# Shaping an antibody against a YdhG-like domain

The antibody covers a surface formed by a helix, the loop that follows it and the flank of another helix. This surface belongs to the target, a YdhG-like domain-containing protein from Bacteroidota.

Target sequence: MSEAAVTAYFAQLDHPLKDAAEQLRDFILSANPLISEQIKWNSPAFYFTGEVKNADPKAYKGDLVVFHLRRKDEVLLIFPNGAQINDPTGLLGGKFTDTRKSISFTSLEQVIANEEALSTVMNLLVEWVEADN

Starting antibody Fv: VH: EVQLVESGGGLVQPGGSLRLSCEASEITISKYLMNWVRQAPGKGLEWVSIIFLDGRTNYADSVKGRFTISRDNSKNTMYLQMNSLRAEDTAVYYCARLRGGKELDFWGQGTLVTVSS VL: QSVLTQPPSVSAAPGQKVTISCSGSSSNGRRIYISWYQQLPGTAPKLLIYDNNKRASGIPDRFSGSKSGTSATLGITGLQTGDEADYYCGTWRYRRKDVVFGGGTKLTVL

In silico complex, binder last:
Amino acid sequence: MSEAAVTAYFAQLDHPLKDAAEQLRDFILSANPLISEQIKWNSPAFYFTGEVKNADPKAYKGDLVVFHLRRKDEVLLIFPNGAQINDPTGLLGGKFTDTRKSISFTSLEQVIANEEALSTVMNLLVEWVEADN
Amino acid sequence: EVQLVESGGGLVQPGGSLRLSCEASEITISKYLMNWVRQAPGKGLEWVSIIFLDGRTNYADSVKGRFTISRDNSKNTMYLQMNSLRAEDTAVYYCARLRGGKELDFWGQGTLVTVSS
Amino acid sequence: QSVLTQPPSVSAAPGQKVTISCSGSSSNGRRIYISWYQQLPGTAPKLLIYDNNKRASGIPDRFSGSKSGTSATLGITGLQTGDEADYYCGTWRYRRKDVVFGGGTKLTVL
Repeated sequence: MSEAAVTAYFAQLDHPLKDAAEQLRDFILSANPLISEQIKWNSPAFYFTGEVKNADPKAYKGDLVVFHLRRKDEVLLIFPNGAQINDPTGLLGGKFTDTRKSISFTSLEQVIANEEALSTVMNLLVEWVEADN
Repeated sequence: EVQLVESGGGLVQPGGSLRLSCEASEITISKYLMNWVRQAPGKGLEWVSIIFLDGRTNYADSVKGRFTISRDNSKNTMYLQMNSLRAEDTAVYYCARLRGGKELDFWGQGTLVTVSS
Repeated sequence: QSVLTQPPSVSAAPGQKVTISCSGSSSNGRRIYISWYQQLPGTAPKLLIYDNNKRASGIPDRFSGSKSGTSATLGITGLQTGDEADYYCGTWRYRRKDVVFGGGTKLTVL
């Protein structure tokens, strides 16, 4: 269901940065074996596959990152709990009043250049979810 | 100290069945991606199977349809049910834990399966 | 059928340095995180290096790992006779949901 739904989403995607978005999908899934994919909020979303204990559903603790593809000039990644980790890479940004963070990618080249940094962010989020269990 | 102890190996005829066990201590196996890896005599390492945290499973093509990985969380034990065994399944079978750095960071000592007529 | 290619053997004298390569068969933009394993004769494999270049706990710093493109390298300096073993590279593949190993490299210390 979830992998097939995400694959179908990308097959139908009409976006100037489709190649960058597909590369981000690969990088996120490669970062940690505990990450899987689904369609959530009508977008590709990536979640922690282990048990999430004592979690407020409104905190979206197991939701690691979600694509936001409404603007044609970027692939925006939203991290519902990005503020909960100490990010040494400097990639996480955005102007939020809650726990969210974001990363904006505007080219495939930028995505490729930040593969290791994105992997670091994804692994810190998984560690954060695991530690609070 | 974390320990993984495999058992259940032995001599079996082609077409036979065998069930391997991997009992863990100091870790709760349902929290980790547990794997079976095998090594035929004088050969390299071959990944066999994985069980995911949510109970999904995957297998090497060479064993798919014949082998079944499972776990019993109340016994902290992982299993490998091996059916329709062939001579090429002869190997030492290891259980091993896969971690988030994508490494098999802890291995049992292995149990030998010999498939011979 | 190994996606990771290693030389079948390498050798060097005690005190010298040796490197063991691990090359992927697919070179396009896949992300590969290589781990290295030592298997002493008659024993289970032991993790040496993970995440391309991080040493596992208790592994001396004369073992090192690096990666450039699709090729990874295990370096061993100050060779000792106790380093004589088989060495495997391995990686987890997200699309296949499996682990794959190289064919292994026998290190002989002469």

Numbering runs sequentially along each chain and follows no antibody convention. All structures and outcomes here come from computation, not experiment.

At the start, heavy Leu33, Leu53 and Leu98 gather around the target's hydrophobic Pro33 and Leu34, with heavy Lys102 and light Trp92 alongside. The light chain also forms salt bridges to target Glu3, Asp26 and Glu115. Each candidate is made from the running best and compared with it.

## The light chain along the helix

The light p.Gly29Phe variant's affinity is estimated to be far lower than that of the running best. The glycine, in CDR-L1, only grazes target Gln23, and the mutant cannot be placed reliably. The loop may need glycine's small size or backbone freedom, and glycine stays.

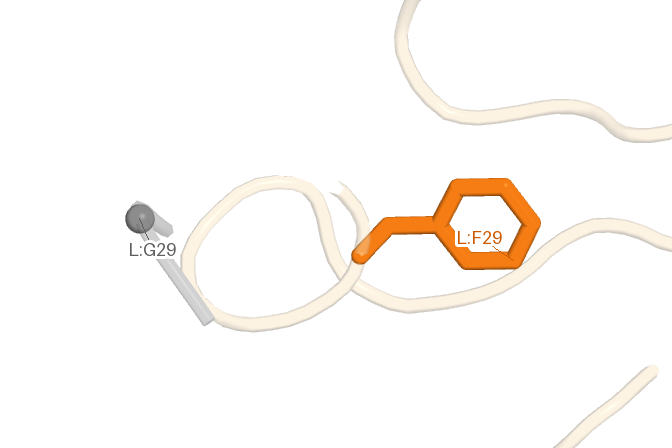
Light p.Gly29Phe is laid onto the earlier pose with no target residue near enough to draw; close-ups show old side chains in gray, new ones in orange and target residues in blue. Only one of the repeated predictions is pictured each time, with dashes for its possible hydrogen bonds; the text goes by what most predictions agree on, which may be fewer bonds.

Relative to the running best, light p.Tyr94Gly is predicted to bind better. The CDR-L3 tyrosine hydrogen-bonds to target Asp26 and lies against Asp26, Leu29 and Ser30, whereas glycine merely brushes the last two. Elsewhere, heavy Leu53 gains contact with target Thr49. Removing the ring may let the antibody settle more favorably, and the mutation is kept.

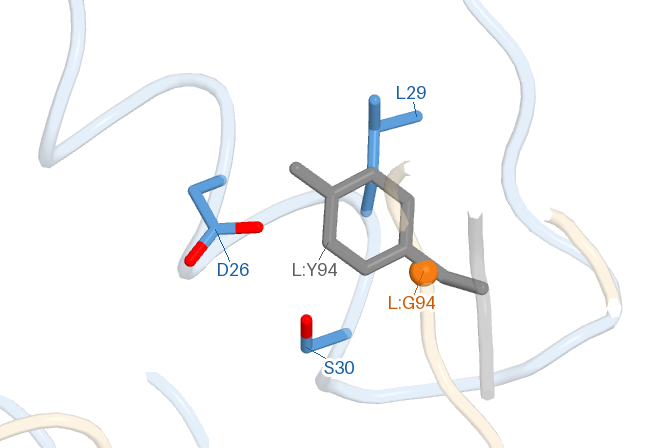
Light p.Tyr94Gly is shown with target Asp26, Leu29 and Ser30.

## The target loop and its flanks

With heavy p.Leu33Thr / light p.Tyr33Thr / light p.Arg95Tyr in place, the antibody is predicted to bind far more loosely. Beforehand, heavy Leu33 covers target Pro33 and Leu34, light Tyr33 skims the helix around target Glu115, and light Arg95 rests against target Asp26. No dependable pose emerges afterward. The loss cannot be assigned to one mutation, and all are discarded.

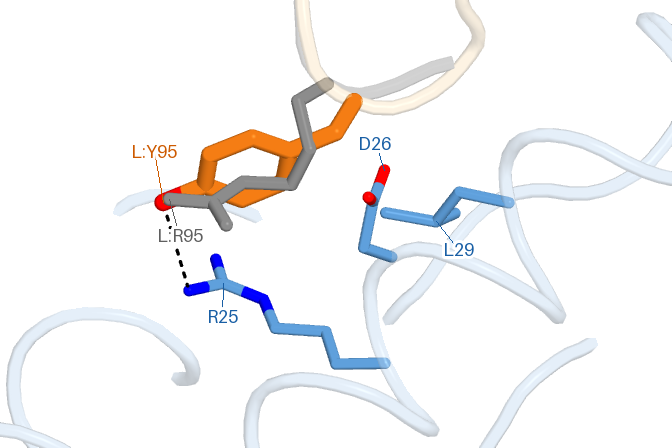
Light p.Arg95Tyr is shown with target Arg25, Asp26 and Leu29.

Heavy p.Gly100Phe is predicted to be strongly affinity-reducing. This CDR-H3 glycine lightly touches target Ala31, Asn32, Pro33 and Asn123, while the mutant's placement is uncertain. A large ring probably does not fit so near the target loop. The running best is unchanged.

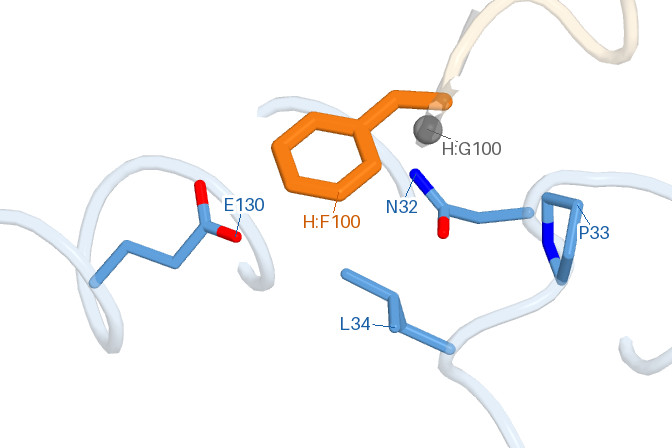
Heavy p.Gly100Phe is shown with target Asn32, Pro33, Leu34 and Glu130.

With light p.Arg31Ala, predicted binding goes up. The CDR-L1 arginine forms a salt bridge with target Glu115, and alanine makes no lasting contact. However, light Ile32 now meets target Glu115, light Tyr33 meets target Ser119, and light Trp92 hydrogen-bonds to the backbone of target Leu29. Exposed salt bridges compete with water, so giving one up may cost less than the neighbors gain. Alanine is carried forward.

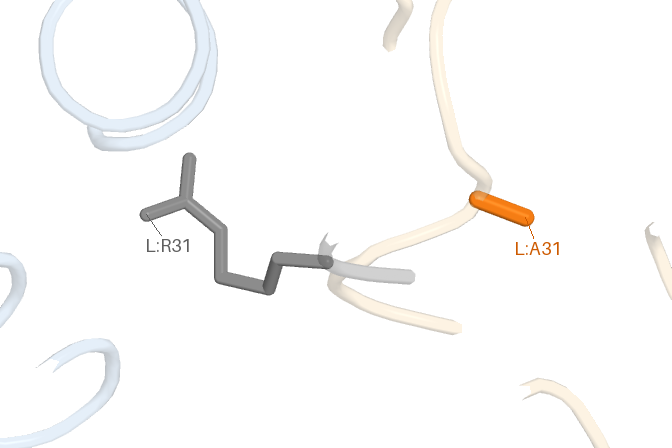
Light p.Arg31Ala is shown with the old binder laid onto the new pose and no target residue within drawing range.

The computed outcome of heavy p.Arg99Tyr / light p.Arg30Gln / light p.Trp92Lys is a large loss of engagement. Both arginines make only glancing contacts, but light Trp92 lies against target Ser30 and Pro33 and supplies its backbone hydrogen bond. The candidate has no reliable pose and is dropped. Losing the broad indole ring is a plausible cause, though not an isolated one.

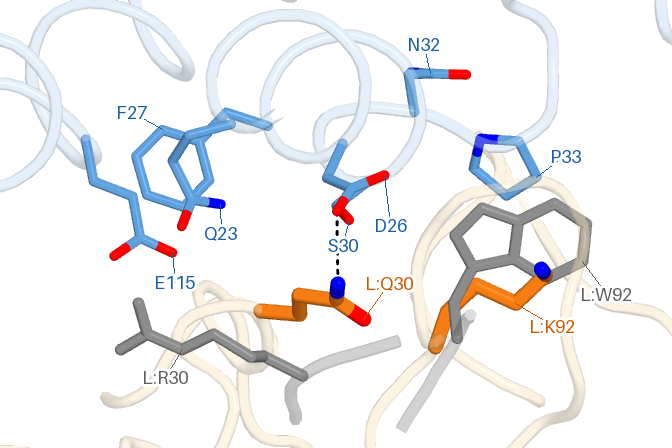
Light p.Trp92Lys / light p.Arg30Gln is shown with target residues including Gln23, Phe27, Ser30 and Pro33.

The heavy p.Leu33Asn / heavy p.Leu98Ser / heavy p.Lys102Leu variant's affinity is estimated to be far below that of the running best. Each original side chain touches target Pro33, and the lysine also hydrogen-bonds to the backbone of target Ala31. Polar replacements for the leucines probably cover proline poorly, and a leucine side chain cannot donate that bond. These effects cannot be separated, and the candidate, lacking a trustworthy pose, is set aside.

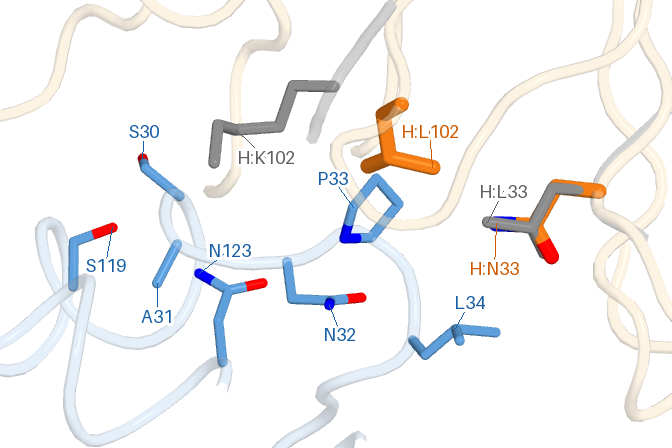
Heavy p.Lys102Leu / heavy p.Leu33Asn is laid onto the earlier pose, with target residues including Ala31, Pro33 and Leu34.

Relative to the running best, which now carries light Ala31, a repeat of heavy p.Gly100Phe is expected to bind far worse. This time the ring is modelled against target Leu34 and Glu130, replacing glycine's faint contacts around target Asn32. New contacts need not help, since making room for them may disturb the surrounding fit. Glycine remains.

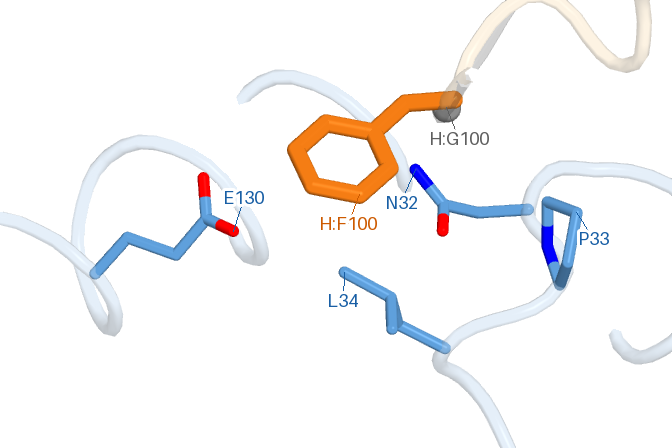
Heavy p.Gly100Phe appears among target Asn32, Pro33, Leu34 and Glu130.

## The light chain across both helices

With light p.Arg30Asn / light p.Tyr33His / light p.Trp92Tyr in place, the antibody is expected to bind more loosely. Light position 30 remains marginal, and light His33 hydrogen-bonds to target Glu115 where tyrosine bonds to target Ser119. Light Ala31 replaces light Ile32 against that glutamate. Light Tyr92 still reaches target Pro33 but lacks tryptophan's contact with target Ser30 and bond to target Leu29. That reduced coverage may contribute, and the candidate is not kept.

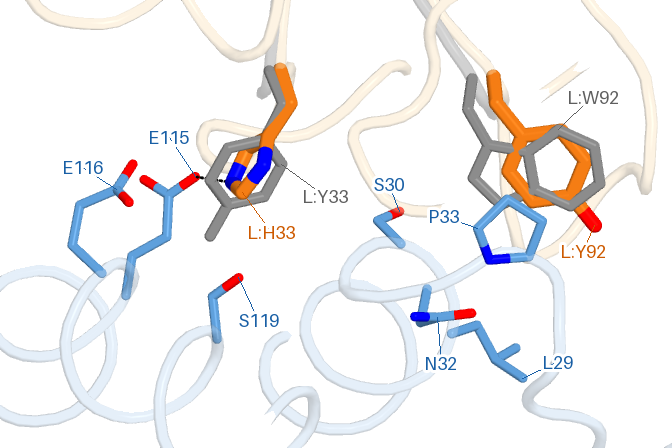
Light p.Trp92Tyr / light p.Tyr33His is shown with target residues including Leu29, Pro33, Glu115 and Ser119.

Light p.Ile32Pro / light p.Tyr33Phe / light p.Gly94Tyr is predicted to be affinity-reducing. Proline gives up isoleucine's contacts with target Phe27 and Glu115. Phenylalanine lies along target Glu115, Glu116 and Ser119 but has no hydroxyl to bond with the serine. Light Tyr94 regains its old contacts, while light Trp92 loses its backbone bond and heavy Leu53 leaves target Gly50. The result fits the earlier preference for light Gly94 without isolating it, and the running best stands.

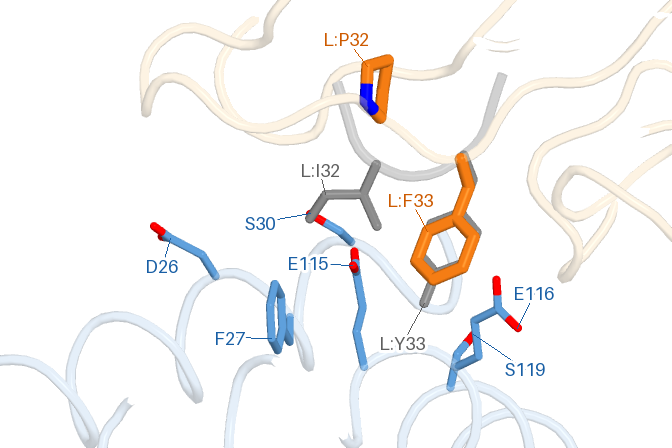
Light p.Tyr33Phe / light p.Ile32Pro is shown with target residues including Phe27, Glu115, Glu116 and Ser119.

## The hydrophobic patch and the charged rim

With heavy p.Leu33Met / heavy p.Arg56Asn / light p.Arg30Gly, predicted binding rises. Methionine covers target Pro33 and Leu34 as leucine does, heavy Asn56 drops a faint contact with target Ser36, and light Gly30 still brushes target Gln23 and Phe27. Nearby, light Ala31 settles against target Phe27 and Glu115, and light Tyr33 hydrogen-bonds to that glutamate. In exchange, light Ile32 loses its packing with target Glu115, as does light Tyr33 with target Ser119. CDR-L1 may be better seated, but no single mutation can take the credit. All three are kept.

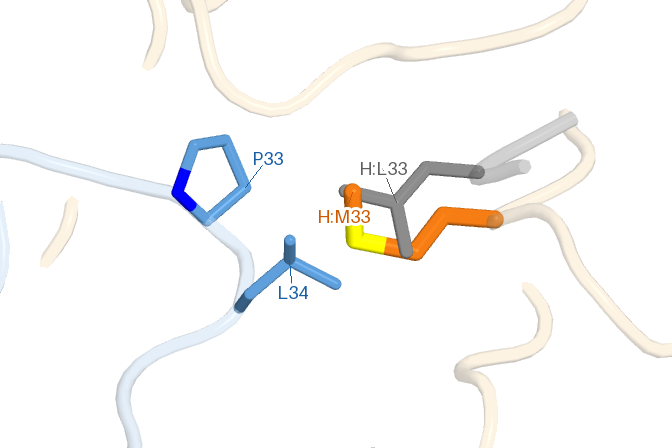
Heavy p.Leu33Met is shown with target Pro33 and Leu34.

The modelled outcome of light p.Arg95Ser is a large loss of engagement. Although it lies against the like-charged target Arg25, this CDR-L3 arginine forms a salt bridge with target Asp26. Serine has neither its reach nor its charge, which may explain why no convincing pose is found. Arginine is retained.

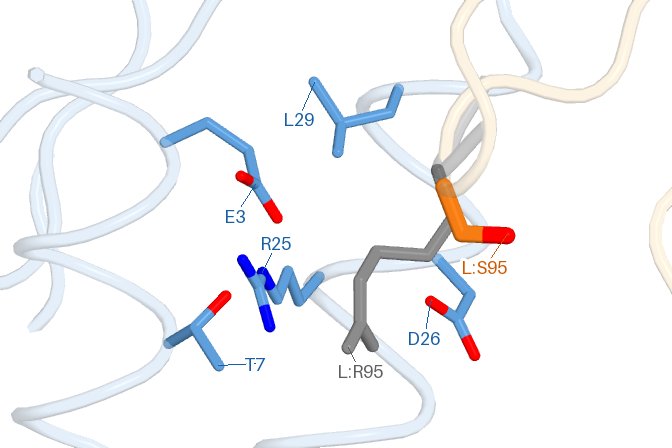
Light p.Arg95Ser is laid onto the earlier pose, with target Glu3, Thr7, Arg25, Asp26 and Leu29.

The heavy p.Met33Phe variant's affinity is estimated to be much lower than that of the running best. This CDR-H1 methionine fits against target Pro33 and Leu34, whereas the mutant cannot be positioned with confidence. Since leucine also fits, the site seems to suit a flexible aliphatic chain more than a rigid ring. Methionine stays.

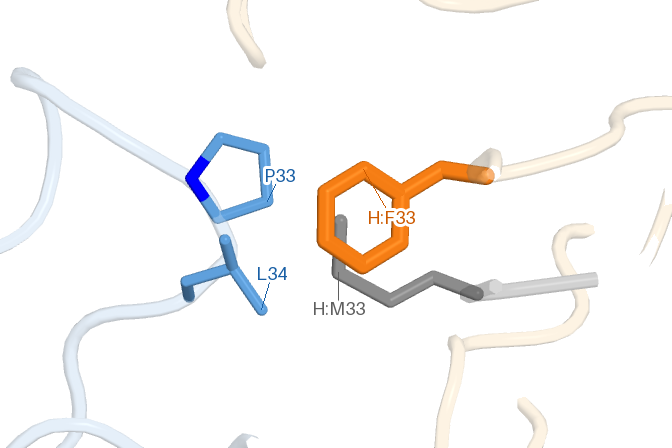
Heavy p.Met33Phe is shown with target Pro33 and Leu34.

Relative to the running best, light p.Asn28Asp is predicted to bind better. The CDR-L1 asparagine has no persistent contact, and aspartate only grazes target Asp26. Light Arg95 gains contact with target Leu29, while light Lys97 loses a hydrogen bond to target Ser36. These contacts do not clearly explain the gain. The mutation is kept.

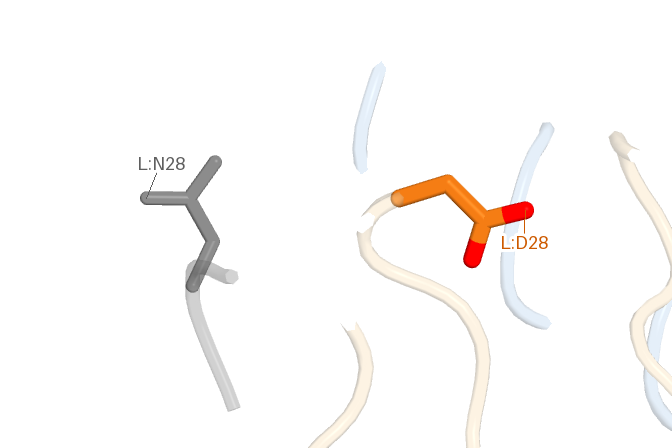
Light p.Asn28Asp is shown with the old binder laid onto the new pose and no target residue close enough to draw.

## The whole interface

The best design overall carries heavy p.Leu33Met / p.Arg56Asn and light p.Asn28Asp / p.Arg30Gly / p.Arg31Ala / p.Tyr94Gly. It is predicted to bind far better than the starting antibody, and its interface is modelled with confidence.

Final sequence: VH: EVQLVESGGGLVQPGGSLRLSCEASEITISKYMMNWVRQAPGKGLEWVSIIFLDGNTNYADSVKGRFTISRDNSKNTMYLQMNSLRAEDTAVYYCARLRGGKELDFWGQGTLVTVSS VL: QSVLTQPPSVSAAPGQKVTISCSGSSSDGGAIYISWYQQLPGTAPKLLIYDNNKRASGIPDRFSGSKSGTSATLGITGLQTGDEADYYCGTWRGRRKDVVFGGGTKLTVL

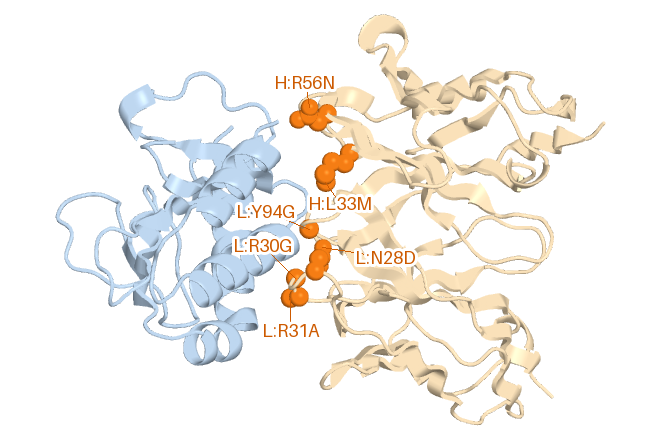
The final complex shows the target in pale blue, the binder in pale orange and side chains that differ from the start as orange spheres.

The predictions favor aliphatic cover over target Pro33 and Leu34, supplied by methionine or leucine at heavy 33 and leucines at heavy 53 and 98. Beside them, heavy Lys102 and light Trp92 combine packing with hydrogen bonds to the target backbone, although neither is tested alone. At the rim, the models favor a long, positive side chain at light 95 facing target Asp26, and they retain light Tyr33 as a hydrogen-bond donor to target Glu115.

Elsewhere, the predictions favor small residues. Light Gly94 is preferred to tyrosine, and in the final model heavy Gly100, light Gly29 and light Ala31 bond through their backbones to target Asn32, Gln23 and Ser30, respectively. The changes they disfavor are aromatic bulk at heavy 33, heavy 100, light 29 or light 94, loss of light Arg95, and wholesale replacement of the side chains around target Pro33.